Interviewer: The target is the gamma-glutamylcyclotransferase AIG2-like domain-containing protein from an unclassified Reichenbachiella.

Its sequence: MNTTQRLFVYGTLLQSHDNPYARLLRANARYLADGIFQGKLYQVDVYPGVLSSADPSHQVHGQVYEFDKANADQVLIQLDAYEGIGPDFSWPHEYVRESASIHCGEKTYTCWVYLYNRRVAEHQWIASGRFI

The starting minibinder: MIELTEEEIKFIEKFIKKYSKDLKSEDIEEFLKIAIKNGFKDLNLVSSLVKFLPSIHPEIVENSSEEEYLAYRRSKKKLAEIELELKIEKAKQ

Predicted structure:
């Protein structure tokens, strides 16, 4: 099954953030929808991270972007490096990029998500599920 | 657009020479302080340093406290942002 690649963002790549990587994403992918990831959002540092959750009441709010198939790999490699994924970074990486279901109203999309790959403390949990 | 003090030049030369083996989170933070102070006026300076700093050695990560690790990651993200901004500026010429 041939699928168009999508990325769910919830942190510093959100449309409301003005950094060159957020601009790179917007220049190479189109905004598709607001979405909800079933997970917990944590204030890792000045930037956030998410962990998946089996509890459906845990919601992380973000945005889904859709790539042309030809562009996706090139952009994702650059975003991976920004998130500390790749041959230039020690394993285990700070984030891992995995597929997840993202709920956009009554539609569900399979999207890439950058999941946090290190320990977090529960006092860092952002209960609103929204990063500002 | 390029105005560097003699001390800033010496730091950058030393930083470039150390890039492969003995670069620590503190060195990256110090570089970023200099780049922020002068970096919007001297994109060639930041580009030169970022060009010679492709990665931090794994042993720095392995032996770091969580605070040091996060400082390292915060610094690497900022360097990546600066590098991309410089590439965008160069492409406009």
């Amino acid at each position: 099954m041939n699928t168009t690649q999508r990325l769910f963002v919830y942190g510093t790549l959100l449309q409301s953030h003005d950094n060159p990587y957020a601009r790179l994403l917007r220049a190479n992918a189109r905004y598709l929808a607001d979405g909800i990831f079933q997970g917990k959002l944590y204030q890792v540092d000045v930037y956030p991270g998410v962990l998946s959750s089996a509890d459906p009441s845990h919601q992380v709010h973000g945005q889904v972007y859709e790539f042309d198939k030809a562009n996706a790999d090139q952009v994702l490699i650059q975003l991976d490096a920004y998130e500390g994924i790749g041959p230039d970074f020690s394993w285990p990486h700070e984030y891992v990029r995995e597929s997840a279901s993202i709920h956009c109203g009554e539609k569900t999309y399979t999207c890439w998500v950058y999941l946090y790959n290190r320990r977090v403390a529960e006092h860092q949990w952002i209960a609103s599920g929204r990063f500002i | 657009m390029i105005e560097l003090t003699e001390e800033e030049i010496k730091f950058i030369e030393k930083f470039i020479k150390k890039y492969s083996k003995d670069l620590k989170s503190e060195d990256i933070e110090e570089f970023l302080k200099i780049a922020i102070k002068n970096g919007f006026k001297d994109l060639n300076l930041v580009s030169s340093l970022v060009k010679f700093l492709p990665s931090i050695h794994p042993e720095i990560v392995e032996n770091s406290s969580e605070e040091e690790y996060l400082a390292y990651r915060r610094s690497k993200k900022k360097l990546a942002e600066i590098e991309l901004e410089l590439k965008i500026e160069k492409a406009k010429q």

All structures and binding effects here are computed predictions, not laboratory measurements.

Would the binder replacement Y69→K likely compromise its hold on the target?

Designer: Yes, severely, the prediction says. Y69, on the binder's fourth helix, rests against target E94 and R118, and lysine leaves no reliable bound arrangement. It lacks the flat ring and may repel R118.

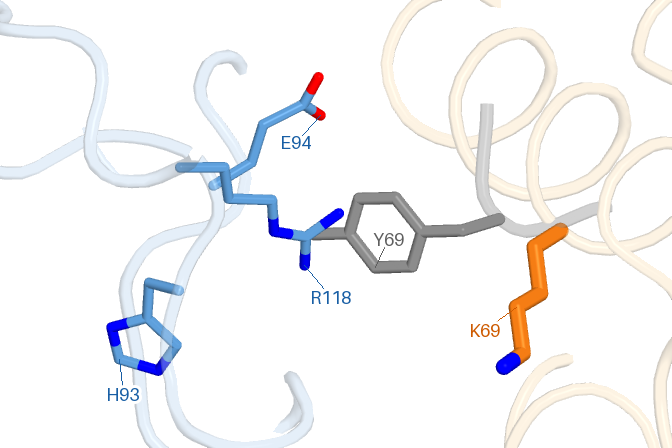
Y69→K near target E94 and R118, with the old side chain gray, the new one orange and target residues blue. The close-ups each come from a single predicted structure, whose polar contacts are dashed; only those that persist from model to model count as bonds in the text.

Interviewer: How do K77→T and L84→F affect the favourability of binding?

Designer: It is predicted to drop sharply. Binder K77 pairs with target E83, while L84 nestles against target P20, Y21 and L24. The new design has no dependable placement, and neither replacement can be blamed alone.

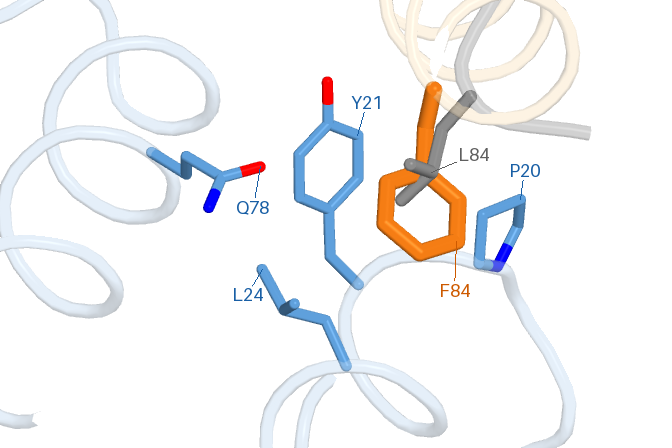
L84→F beside target P20, Y21 and L24.

Interviewer: Tell me whether R73→I leaves binding better or worse.

Designer: Far worse, as modelled. The arginine forms a salt bridge with target E94 and hydrogen bonds to the backbone of target Y82 and E83. Isoleucine's side chain can do neither, which may explain the uncertain docking.

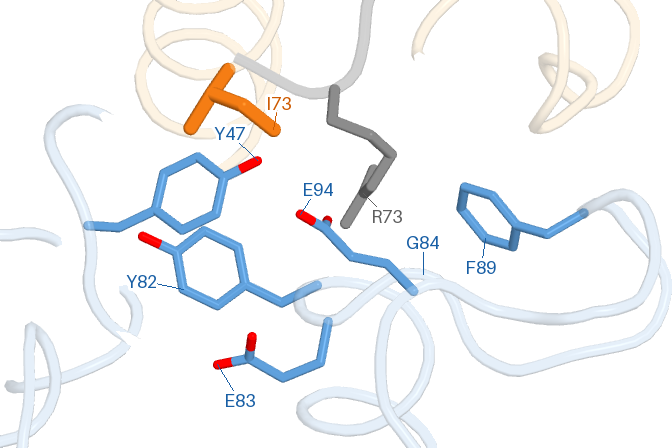
R73→I laid onto the earlier pose, near target Y82, E83 and E94.

Interviewer: Is Y69→N with E85→D expected to keep, gain or lose binding?

Designer: To lose much of it. Asparagine removes the ring lying against target E94 and R118, and aspartate shortens the acid that reaches target R23. No credible complex emerges to show which matters more.

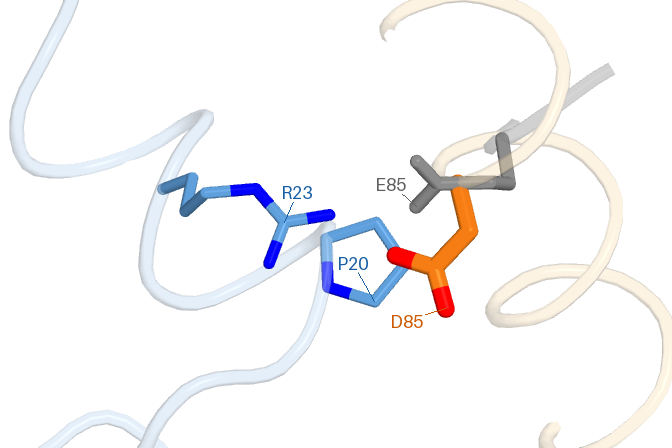
E85→D laid onto the earlier pose, near target P20 and R23.

Interviewer: Does K77→R improve or worsen binding?

Designer: It improves predicted binding and becomes the working design. Arginine keeps lysine's packing against target Y47 and Y82 and its salt bridge with E83, and adds a hydrogen bond to target T12. Its broader charged tip probably reaches more partners.

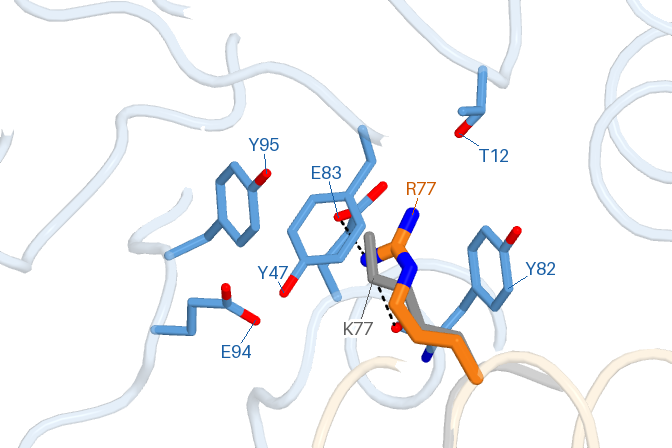
K77→R among target T12, Y47, Y82 and E83.

Interviewer: Imagine the working design with R73→S and E81→F. How would affinity compare?

Designer: Its expected affinity is much lower. Serine cannot replace the salt bridge to target E94, nor phenylalanine the hydrogen bond from binder E81 to target Y82. Either loss could explain why the binder finds no settled position.

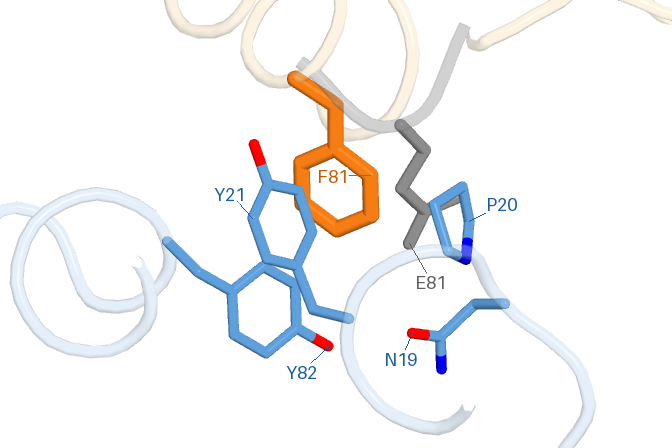
E81→F near target P20, Y21 and Y82.

Interviewer: Would R73→M likely compromise the hold?

Designer: Yes, the modelled hold weakens. Methionine lies against target F89 and E94 but gives up the salt bridge to E94 and the bond to Y82's backbone. Nonpolar packing apparently does not repay those losses.

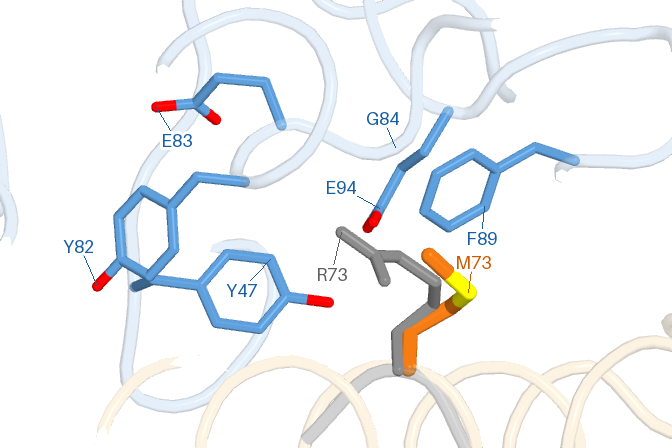
R73→M near target Y82, F89 and E94.

Interviewer: What do R77→K and E81→A do to the favourability of binding?

Designer: It falls steeply in the prediction. Lysine keeps target E83 and bonds to Y82's backbone, but loses T12. Alanine touches only target P20, whereas glutamate also reaches Y21 and Y82. Both replacements may contribute.

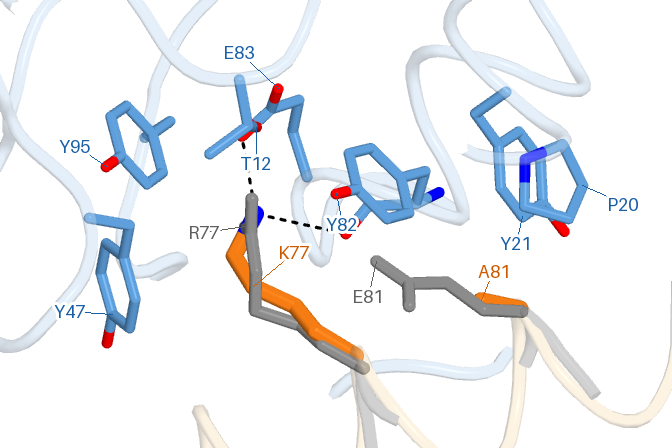
R77→K and E81→A with target T12, P20, Y21, Y82 and E83.

Interviewer: Does E81→D bind better or worse than the working design?

Designer: Worse, by prediction. Aspartate retains target P20 and the hydrogen bond to Y82 but loses Y21. Although binder R77 gains a salt bridge with target E94 and binder A80 meets target Y82, glutamate's extra length seems to matter more.

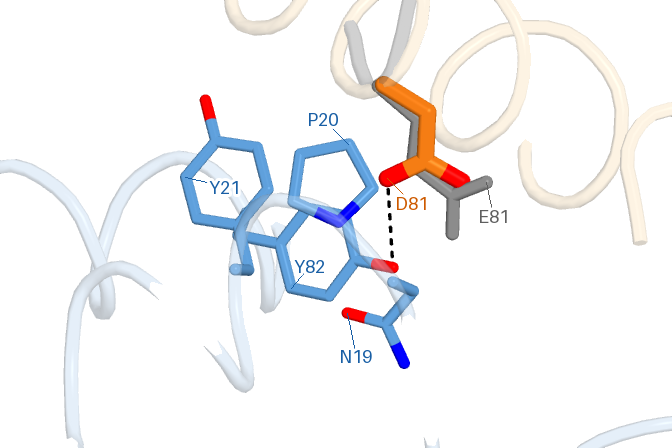
E81→D near target P20, Y21 and Y82.

Interviewer: Should I expect Y69→M with E81→D to keep, gain or lose binding?

Designer: Expect a heavy loss, with no trustworthy complex. E81→D alone costs less, suggesting that flexible methionine is a poor substitute for the ring against target E94 and R118.

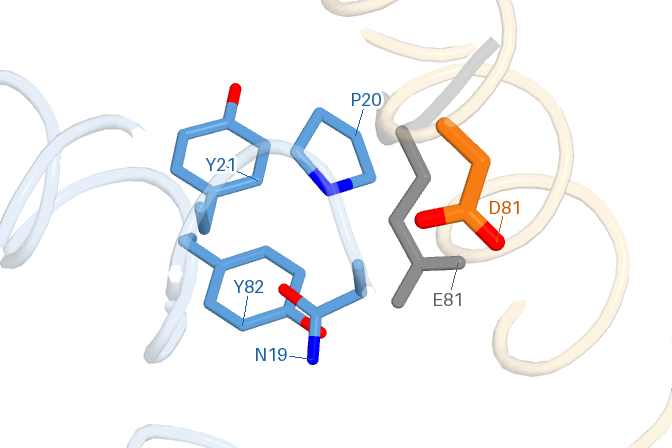
E81→D laid onto the earlier pose, near target P20, Y21 and Y82.

Interviewer: Can you tell me whether H57→Y with R73→M improves or worsens binding?

Designer: It improves computed binding, and both enter the working design. H57, on the binder's third helix, has no steady target contact, whereas tyrosine meets target F89 and S90 and hydrogen bonds to P92's backbone. Methionine keeps only packing against target E94, whose salt bridge passes to binder R77. Since R73→M alone does worse, the tyrosine probably drives the gain.

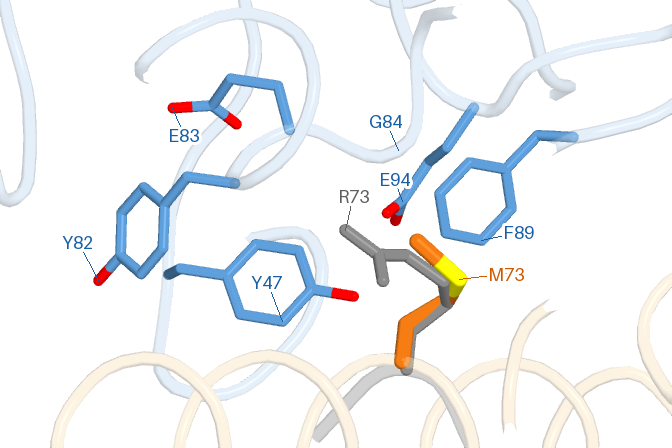
R73→M among target Y82, E83, F89 and E94.

Interviewer: Picture this design with L70→A and L84→Q. How does affinity compare?

Designer: It is predicted to be far lower, and the placement is unclear. Alanine trims a leucine touching target D45, while glutamine puts a polar group where leucine meets target P20, Y21 and L24. Lost packing is plausible at either site.

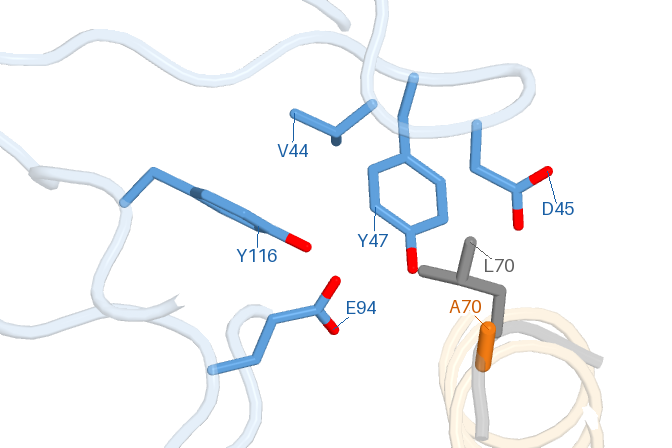
L70→A near target V44, D45 and Y47.

Interviewer: Would E66→F with M73→K likely loosen the hold?

Designer: Yes, greatly, in the model. Phenylalanine forfeits binder E66's salt bridge with target R118. Lysine might seem suited to target E94, which methionine touches, but without a reliable structure its own effect stays unknown.

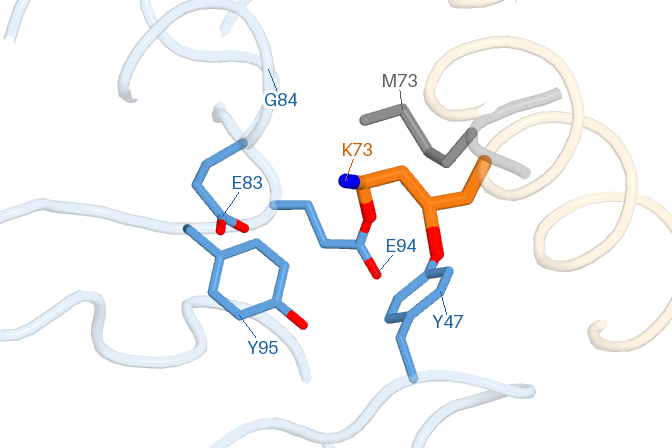
M73→K near target Y47, E83 and E94.

Interviewer: How does the favourability of binding respond to P54→V with E81→F?

Designer: The computed favourability plunges, with no convincing fit. Binder P54 sits against target D88 and F89, and E81 bonds to target Y82. Phenylalanine at 81 again accompanies a loss, but valine may share the blame.

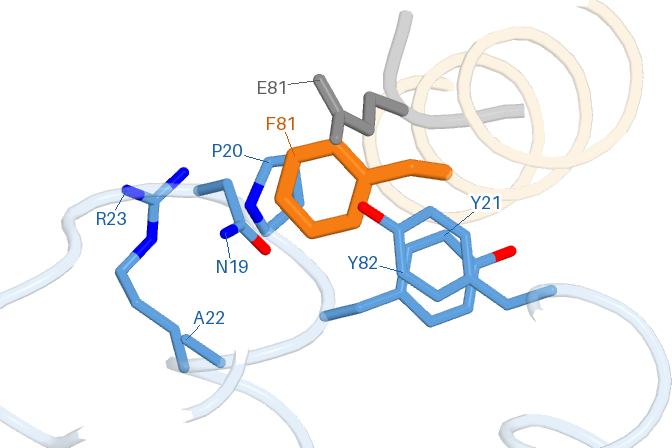
E81→F laid onto the earlier pose, near target P20, Y21 and Y82.

Interviewer: Tell me whether I2→V with E85→M binds better or worse.

Designer: Much worse, as predicted. I2, in a binder loop, touches target P20, as does binder E85, which also pairs with target R23. Shortening one and neutralising the other may undo this patch, though the new contacts are unresolved.

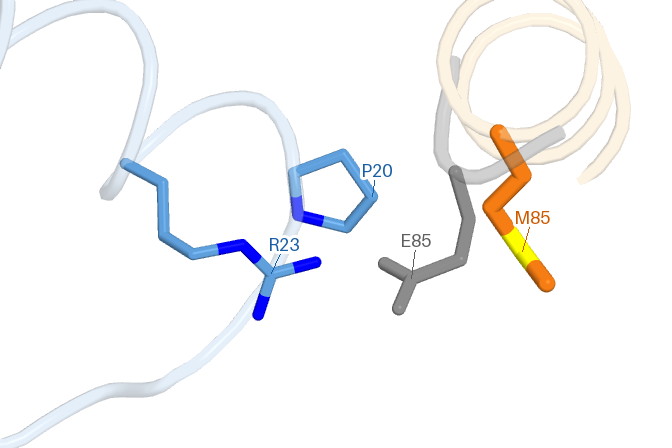
E85→M beside target P20 and R23.

Interviewer: Is D22→K with Y69→F expected to keep, gain or lose binding?

Designer: A large loss is expected, with no clear docking. D22, on the binder's first helix, has no steady target contact, and phenylalanine preserves the ring that meets target E94 and R118. The contacts don't explain this result.

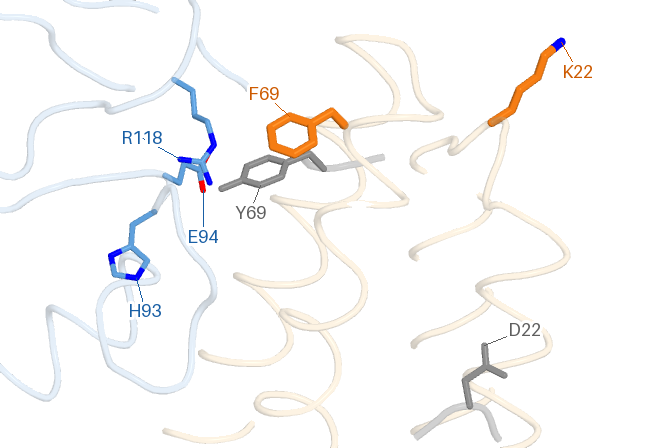
The design with Y69→F and D22→K, showing target H93, E94 and R118.

Interviewer: Does A80→K improve or worsen binding?

Designer: It greatly worsens modelled binding. The small alanine sits against target Y21, and with lysine the binder cannot be placed reliably. A long, charged side chain probably fits poorly there.

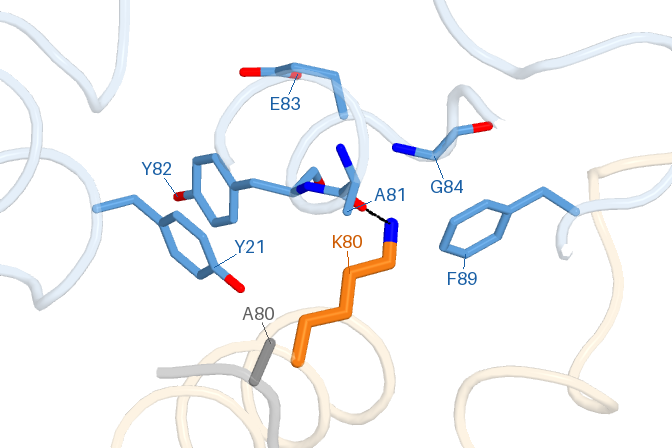
A80→K near target Y21, A81 and Y82.

Interviewer: Imagine changing only Y57→R and E66→I. Where would affinity stand?

Designer: Far below the working design's, by prediction. These remove the ring against target F89 and S90 and the acid paired with target R118. Either could account for the poorly defined complex.

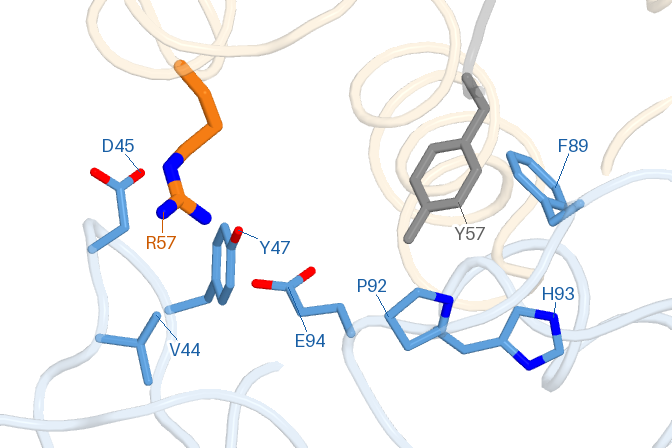
Y57→R laid onto the earlier pose, near target F89, P92 and H93.

Interviewer: Would L70→K with K76→Y likely compromise the hold?

Designer: Unlikely; the predicted hold tightens, and both are kept. Lysine retains leucine's contact with target D45, and adds packing and a backbone hydrogen bond at target V44. Tyrosine still touches target F89, shifts a backbone bond from target Y82 to A81, and lies against both.

Binder R77 leaves target Y47 and bonds to the backbone of target Y82 and E83, while binder M73 loses target E94. The added contacts seem to outweigh the losses, though neither replacement earns the credit alone.

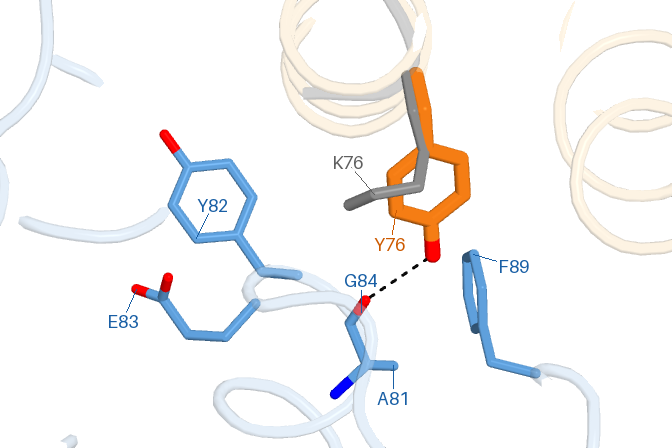
K76→Y among target A81, Y82 and F89.

Interviewer: Which design is best overall?

Designer: This one, carrying H57→Y, L70→K, R73→M, K76→Y and K77→R. It is predicted to bind far better than the start, with a confidently modelled interface.

Its sequence: MIELTEEEIKFIEKFIKKYSKDLKSEDIEEFLKIAIKNGFKDLNLVSSLVKFLPSIYPEIVENSSEEEYKAYMRSYRKLAEIELELKIEKAKQ

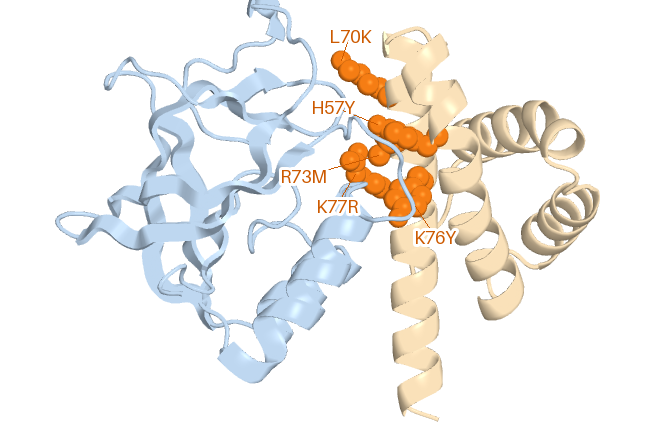
The final complex, with the target pale blue, the binder pale orange and side chains that differ from the start as orange spheres.

Interviewer: What does this target want from a binder?

Designer: The predictions favour a helix that matches its charges: binder E66 to target R118, R74 to target D45, R77 to target E83 and E94, and E85 to target R23. They favour tyrosines at binder positions 57, 69 and 76, each combining packing with a hydrogen bond to the target's backbone, as binder K70 also does. Around target P20, Y21 and L24, they favour a small side chain at binder position 80, glutamate's full reach at 81 and leucine at 84.

They argue against lysine at 69 or 80, shortening E81, and isoleucine at 73, where methionine comes out ahead only alongside Y57. Many other replacements appear only in pairs, so the preferences at 66, 70, 76, 84 and 85 are less certain, and the case for R74 rests on its contacts alone.